# A nanobody against a Roadblock/LAMTOR2 domain protein

The target is a Roadblock/LAMTOR2 domain-containing protein from the archaeal family Thermofilaceae. The site spans helices, strands and loops, mixing nonpolar side chains with charged ones.

Target sequence: MSADKSDQVRGVLAKIIKETHDAIVSIVFAWRDGIPVAYVAPDQPQAEFLAVASAAALGSLDALGDIFNSKVKRVDVEFENGEHIVISSLDGSFIALSTTPRPNLGLIHLVLRKYEEDVVRTAGVGYAGPARLSQDTG

Starting nanobody: QVQLVETGGGLVQPGGSLKLSCAASGSIADLFAVGWYRQAPGKQRELVATMYGDRPFQSEDSVKGRFTISRDNAKNTVYLQMNSLKPEDTAVYYCNALSLDDGVRDYWGQGTQVTVSS

Here is the predicted structure of the unmutated complex.
């Protein structure tokens, strides 16, 4: 991904942080192999760790999807100190974020749903929408 | 707009200490992150330490356990206490602030030279 697209994706990630009222400490958009594309985080090593760890978690959870004949869409992990990691799978990519203790999860999920398509579109990756019926008839 | 001014650099012997200061023109409490990067000759700029609110984050590399970041919101100043200095710590140290107020914006100071030499 070009640096210009990475900066534009960063802008969308910043909106997610602001609209969740700063409950998010780190947020990353990454490929499924764990390579980060863009992030907003206190430091780069933390964002890189979040991307790698989240990719591993999604890989492990994919096997569970076979039980439901479906793909993992969202993962929410609560730690004993009340902090969460939330992962939203985007078909070949994902958004992962870490939170302050006891975040408003309902708001986080709502804001993620609001911006997921914008992140994918901005990054130039394929996020499948509804199938187009026909474009030739105008 | 945020202006950042670093002070506290200088020449110090190996094993010595320095405390860097970064004074901000605006409130550091309103910034997403404020911290320190360094750039040695011929190397890329690298993160040393940053503050997210009152939570410090540090690189786990060569500065682990030797450098401590802190802040004073009343003085709009972020500090880097540097102990047990080594020649490889020689670099220009830059203050950085990350703001999310209007997109994602980085602000940089002019830098302060730290030289660790006998």
């Amino acid at each position: 991904m070009s640096a210009d697209k990475s900066d534009q994706v960063r802008g969308v990630l910043a909106k997610i942080i602001k609209e969740t009222h700063d409950a998010i400490v780190s947020i990353v958009f990454a490929w499924r192999d764990g390579i980060p594309v863009a992030y907003v985080a206190p430091d780069q090593p933390q964002a890189e760790f979040l991307a790698v760890a989240s990719a591993a978690a999604l890989g492990s959870l994919d096997a569970l999807g076979d039980i439901f004949n479906s793909k993992v869409k969202r993962v929410d992990v609560e730690f004993e100190n009340g902090e969460h990691i939330v992962i939203s799978s985007l078909d070949g990519s994902f958004i992962a974020l870490s939170t302050t203790p006891r975040p408003n999860l309902g708001l986080i999920h709502l804001v993620l749903r609001k911006y997921e398509e914008d992140v994918v579109r901005t990054a130039g990756v394929g996020y499948a929408g509804p199938a187009r019926l026909s474009q030739d008839t105008g | 707009q945020v202006q950042l001014v670093e002070t506290g650099g200088g020449l110090v012997q190996p094993g010595g200490s320095l405390k860097l200061s970064c004074a901000a023109s605006g409130s550091i409490a309103d910034l997403f992150a404020v911290g320190w990067y360094r750039q040695a000759p011929g190397k890329q700029r690298e993160l040393v330490a940053t503050m997210y609110g009152d939570r410090p984050f540090q690189s786990e590399d060569s500065v682990k356990g030797r450098f401590t970041i802190s802040r004073d919101n009343a003085k709009n100043t972020v500090y880097l206490q540097m102990n047990s200095l080594k020649p490889e710590d020689t670099a220009v140290y830059y203050c950085n602030a990350l703001s999310l107020d209007d997109g994602v914006r980085d602000y940089w100071g002019q830098g302060t030279q730290v030289t660790v030499s006998s």

None of these binders has been made or assayed, so structures and binding effects alike are predictions. Numbering is sequential along each chain and follows no antibody scheme. Every swap is in the nanobody, and each mutant is compared with the reference, the best design so far.

## F32L and R55V

Phe32 in CDR1 rests against the target's Ile17, Val40 and Ala41, while Arg55 in CDR2 forms a salt bridge with target Glu83. With both swapped, computed binding goes down. The model cannot place the mutant reliably, and either reduced nonpolar bulk or the missing charge could be responsible.

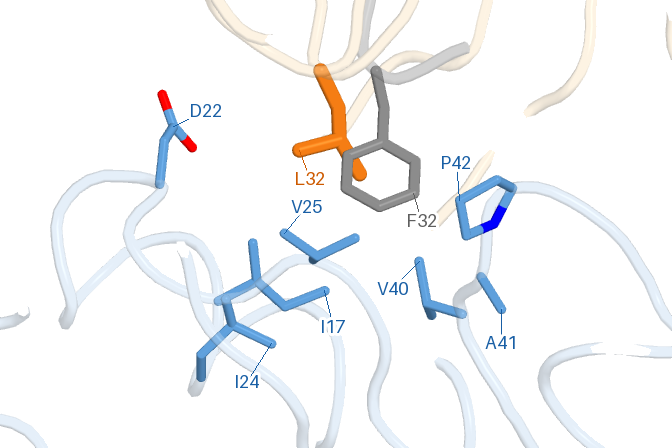
F32L near target Ile17, Val40 and Ala41, with the old side chain gray, the new one orange and target residues blue. Here and below, any dashes link polar atoms that lie close in one sampled model; the description keeps to bonds found in a majority of the models.

## R55S and L98N

Arg55 pairs with target Glu83, and Leu98 in CDR3 grazes target Arg10, Val40 and Ala41. This mutant is less likely to bind, by the model. No dependable pose emerges. Both mutants lacking Arg55 suggest that its salt bridge matters, though neither isolates it.

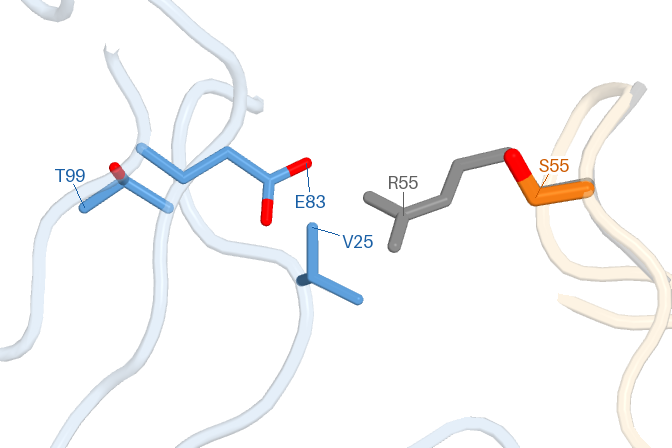
R55S, overlaid on the reference pose, near target Val25 and Glu83.

## Y52R and S99E

Tyr52 in CDR2 hydrogen-bonds to the target backbone at Asp22 and Ile24 and lies against Val25 and Pro42; Ser99 in CDR3 has no lasting contact. The swaps are predicted to strengthen binding, and the mutant becomes the reference.

Arg52 keeps the Ile24 bond and Pro42 contact while adding a salt bridge to Asp22. Nanobody Thr50 gains a hydrogen bond to the Pro42 backbone, and Leu100 loses its backbone bond to target Lys18. Since Glu99 finds no steady partner, the new charge pair is the likelier cause.

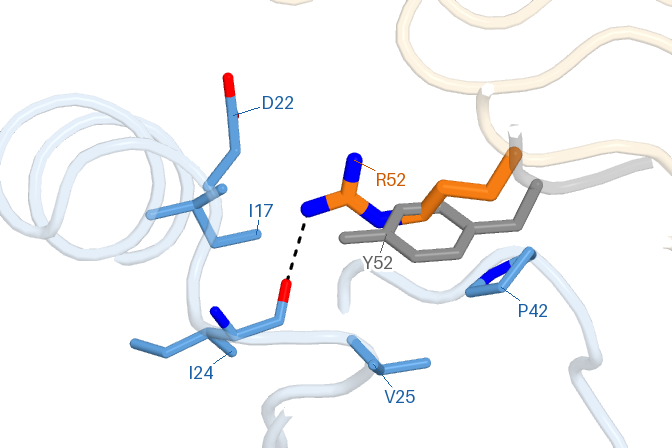
Y52R beside target Asp22, Ile24 and Pro42.

## G53K and D101G

Gly53 in CDR2 makes no persistent contact, and Asp101 in CDR3 only brushes target Lys18. Computed binding goes up, and both swaps are carried forward.

Lys53 forms a salt bridge with target Asp22 and leans on target Thr100. The Gly101 backbone bonds to Lys18, while nanobody Leu100 leaves target Ala14. More positive charge beside the acidic loop plausibly helps, as may glycine's flexibility.

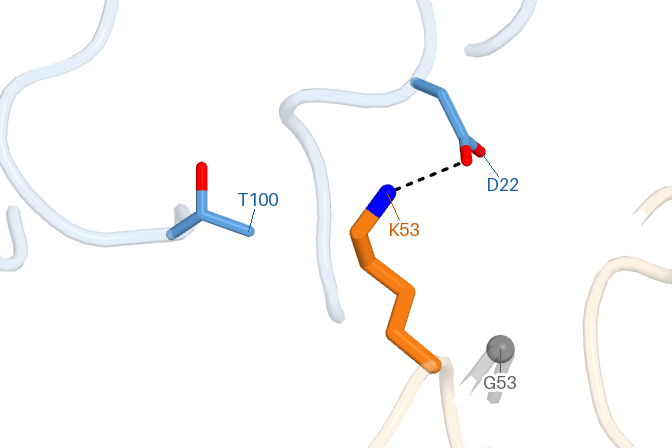
G53K beside target Asp22 and Thr100.

## R52Y and G101R

Arg52 holds target Asp22 by charge, and the Gly101 backbone bonds to target Lys18. By the model, swapping them makes binding far less likely.

Tyr52 recovers its original backbone bonds but cannot form the salt bridge, and Arg101 hardly meets Lys18. Nanobody Phe57 also loses target Gln46. The drop is consistent with a need for positive charge at 52, although losing the glycine may contribute.

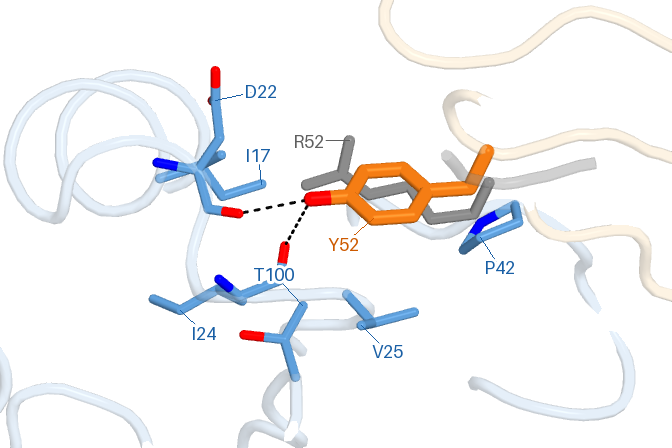
R52Y near target Asp22, Ile24, Val25 and Pro42.

## F32L and L100K

Phe32 covers target Ile17, Val40 and Ala41, while Leu100 in CDR3 lies along target Ile17 and Lys18. Computed binding falls steeply, and the mutant has no reliable placement. Leucine may underfill the ring's space, and a lysine near Lys18 may be repelled.

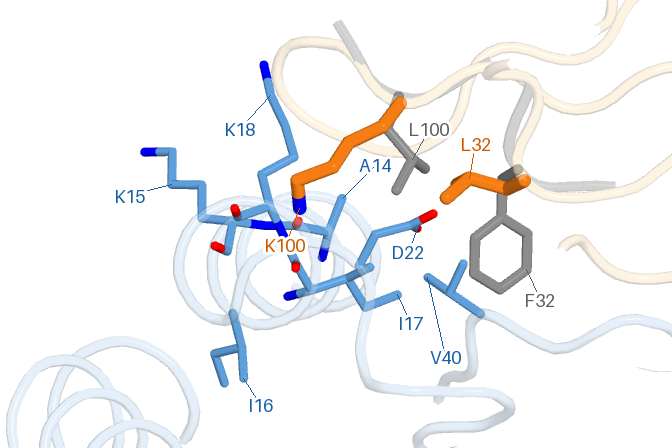
F32L and L100K, overlaid on the reference pose, near target Ile17, Lys18 and Val40.

## L98Y and D106I

In CDR3, Leu98 skims target Arg10 and Ala41, and Asp106 forms a salt bridge with that arginine. The pair of swaps is predicted to weaken binding greatly.

Tyr98 just reaches Ala41, Ile106 has no stable partner, and Gly101 loses its bond to target Lys18. Lost polar contacts or poorly accommodated tyrosine bulk could be involved, but the contacts do not settle the cause.

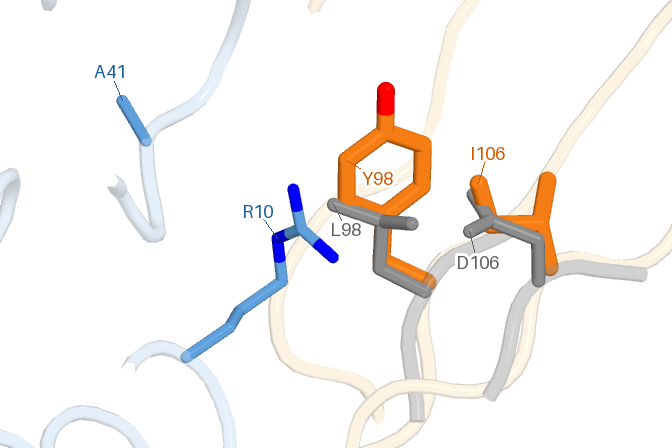
L98Y and D106I near target Arg10 and Ala41.

## F32V and S59M

Phe32 sits on the target's nonpolar patch around Ile17, whereas Ser59 in CDR2 lightly touches target Asp43 and Pro45. The model finds this mutant much less likely to bind and gives no trustworthy pose. Valine is probably too short to span the patch, though methionine's share is unknown.

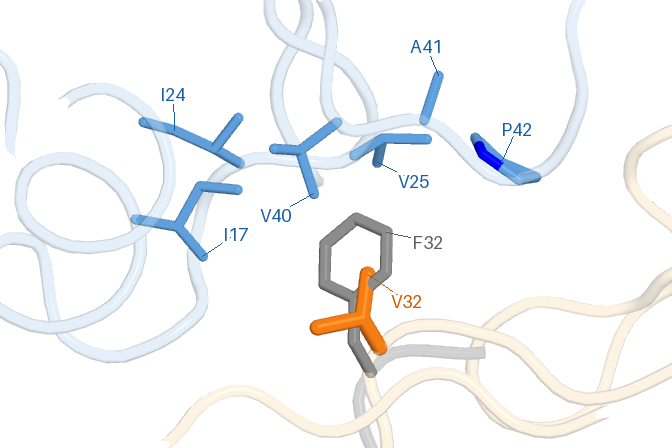
F32V, overlaid on the reference pose, near target Ile17, Val40 and Ala41.

## R52P and S59G

Arg52 engages target Asp22, Ile24, Val25 and Pro42, while Ser59 sits at the fringe of the interface. Computed binding goes down sharply.

Pro52 retains only Pro42, and Gly59 makes no steady contact. Nanobody Phe32 and Phe57 also lose some packing. Proline offers neither charge nor a hydrogen-bond donor, and both swaps may alter the shape of CDR2.

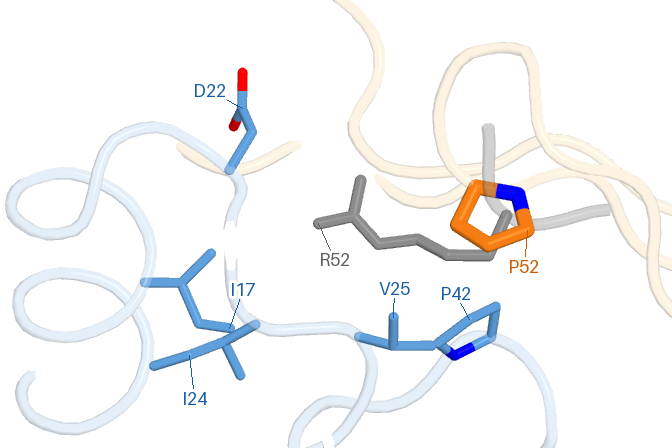
R52P near target Asp22, Ile24 and Pro42.

## L100V and D106E

Leu100 contacts target Ile17 and Lys18, and Asp106 pairs with target Arg10. This mutant is more likely to bind, by the model, and takes over as the reference.

Val100 settles against target Ala14 and Ile17, and nanobody Val104 gains target Val40. Glu106 has no consistent partner, and the Gly101 bond to Lys18 disappears. A closer nonpolar fit may outweigh these polar losses, so the Arg10 salt bridge appears dispensable.

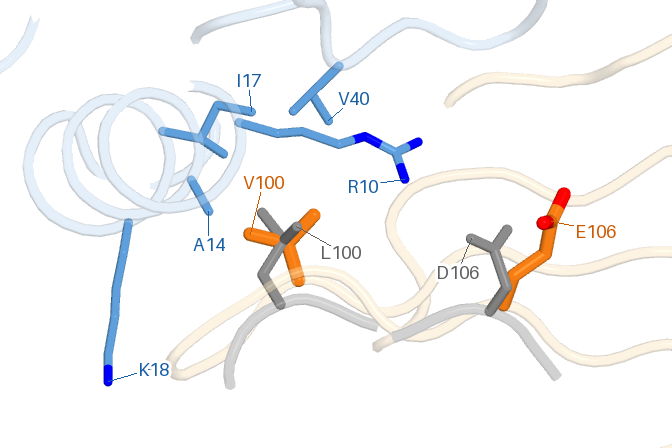
L100V and D106E near target Arg10, Ala14, Ile17 and Lys18.

## F32Y and R52S

Phe32 occupies the target's nonpolar patch, and Arg52 grips the target loop at Asp22 and Ile24. Weaker binding is predicted for the mutant.

Tyr32 preserves the ring's packing and adds hydrogen bonds to the target backbone at Val25 and Val40. Ser52 touches only target Pro42, so losing arginine's interactions probably costs more than the tyrosine hydroxyl returns.

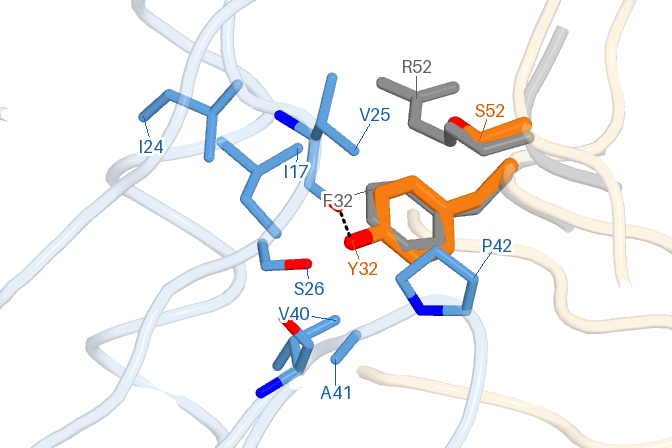
F32Y and R52S near target Ile24, Val25, Val40 and Pro42.

## F32G and F57L

Phe32 meets target Ile17, Val40 and Ala41, and Phe57 in CDR2 meets target Val25, Pro42 and Gln46. Computed binding drops a long way, with no convincing pose. Removing both rings presumably strips away much of the nonpolar contact surface.

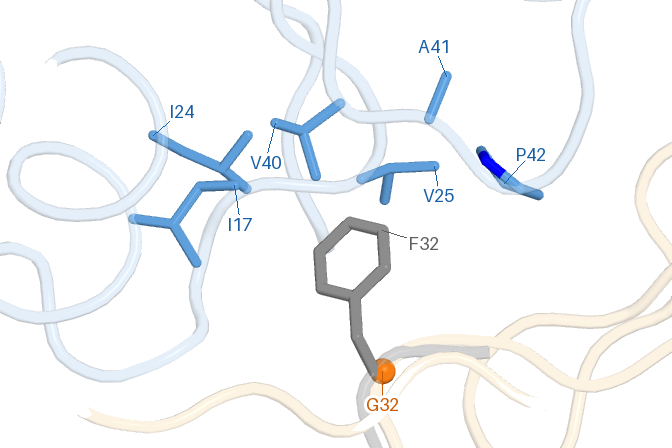
F32G, overlaid on the reference pose, near target Ile17, Val40 and Ala41.

## K53Y and F57W

Lys53 reaches target Asp22 and Thr100, while Phe57 lies across target Val25, Pro42 and Gln46. These swaps are predicted to weaken binding severely.

Tyr53 merely grazes Asp22, Trp57 keeps only Gln46, and nanobody Arg52 loses its own salt bridge. Leaving Asp22 without either charged partner is a likely cost, and tryptophan may fit poorly where phenylalanine sits.

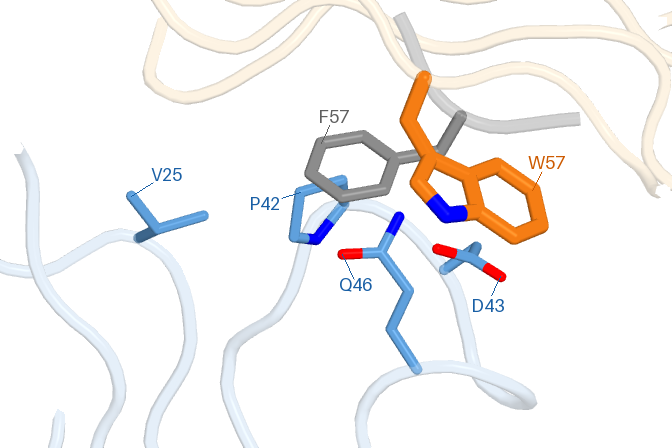
F57W near target Val25, Pro42 and Gln46.

## K53R and L98I

Lys53 pairs with target Asp22 and touches target Thr100; Leu98 scarcely reaches target Ala41. Computed binding is essentially unchanged, and the reference stands.

Arg53 preserves the salt bridge, Ile98 remains peripheral, and nanobody Glu106 gains a bridge to target Arg10. Either long, positive side chain seems to serve at 53.

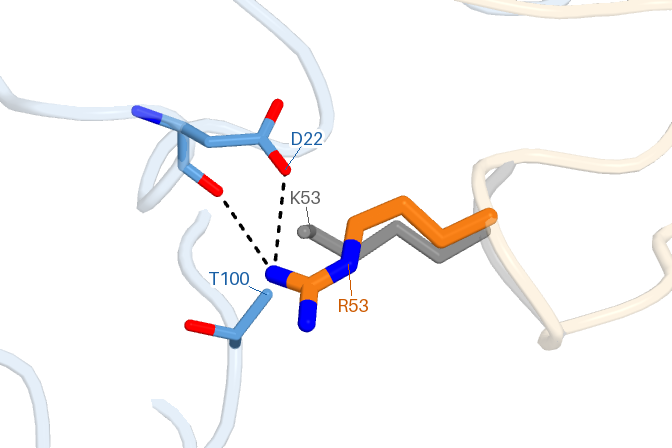
K53R beside target Asp22 and Thr100.

## R52P and G101W

Arg52 bonds to target Asp22 and Ile24, while Gly101 has only a glancing contact with target Lys18. Binding becomes far less likely, by the model.

Pro52 hardly reaches target Pro42, and Trp101 gains no real hold on Lys18. Nanobody Leu47, Thr50 and Lys53 lose contacts too, suggesting that the disturbance spreads beyond the missing arginine.

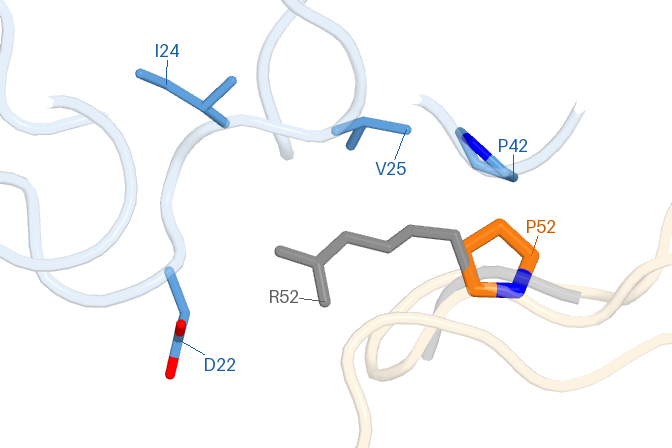
R52P near target Asp22, Ile24, Val25 and Pro42.

## A33Y and K53S

Ala33 in CDR1 rests on target Pro42, and Lys53 contacts target Asp22 and Thr100. With these swaps, computed binding goes down.

Tyr33 bonds to the target backbone at Val25 and spreads over Val40, Ala41 and Pro42, while neighboring contacts rearrange. Ser53 has no lasting partner. The lost salt bridge may outweigh the added packing, or the new ring may crowd its neighbors.

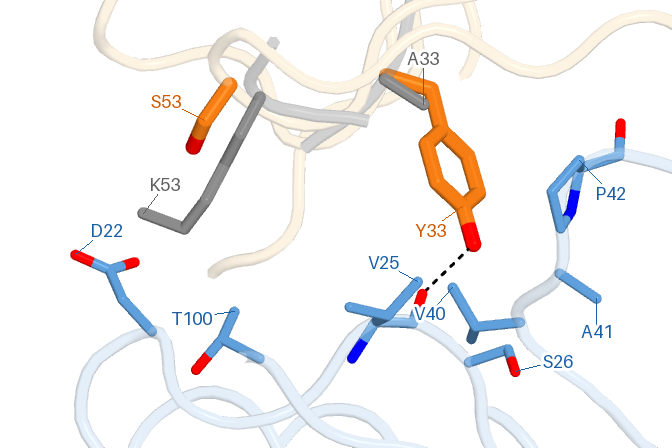
A33Y and K53S near target Asp22, Val25, Pro42 and Thr100.

## Y52R, G53K, S99E, L100V, D101G and D106E together

The best design overall is the reference established by L100V and D106E, which also carries Y52R, S99E, G53K and D101G. By the model, it is far more likely to bind than the starting nanobody, and its interface is confidently predicted.

Final sequence: QVQLVETGGGLVQPGGSLKLSCAASGSIADLFAVGWYRQAPGKQRELVATMRKDRPFQSEDSVKGRFTISRDNAKNTVYLQMNSLKPEDTAVYYCNALEVGDGVREYWGQGTQVTVSS

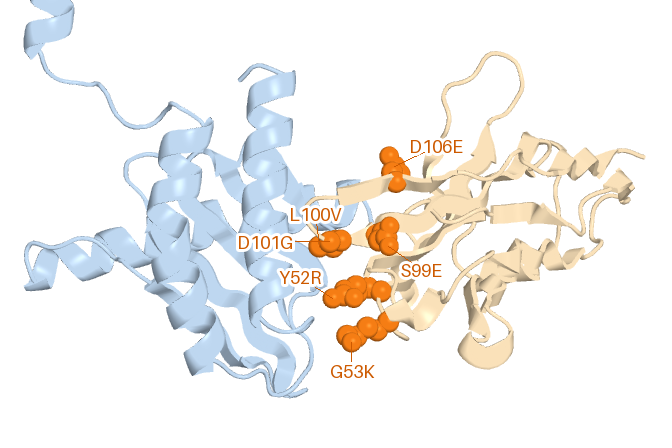
The final complex, with the target pale blue, the nanobody pale orange and side chains that differ from the start as orange spheres.

## What the target favors

The predictions favor positive charge in CDR2: arginine at 52 and lysine or arginine at 53 for target Asp22, with Arg55 facing target Glu83. They also favor an aromatic ring at 32 over target Ile17, Val40 and Ala41, phenylalanine at 57 against target Val25 and Pro42, and a compact nonpolar residue at 100 beside target Ala14 and Ile17. In support, nanobody Leu47 and Thr50 meet target Asp43, and Asp102 pairs with target Lys18.

Because the swaps come in pairs, these preferences remain inferences. The predictions argue against shrinking residue 32, placing proline at 52, or removing the charge at 52, 53 or 55. In these mutants, extra contacts elsewhere never make up the computed binding lost when a salt bridge to target Asp22 disappears.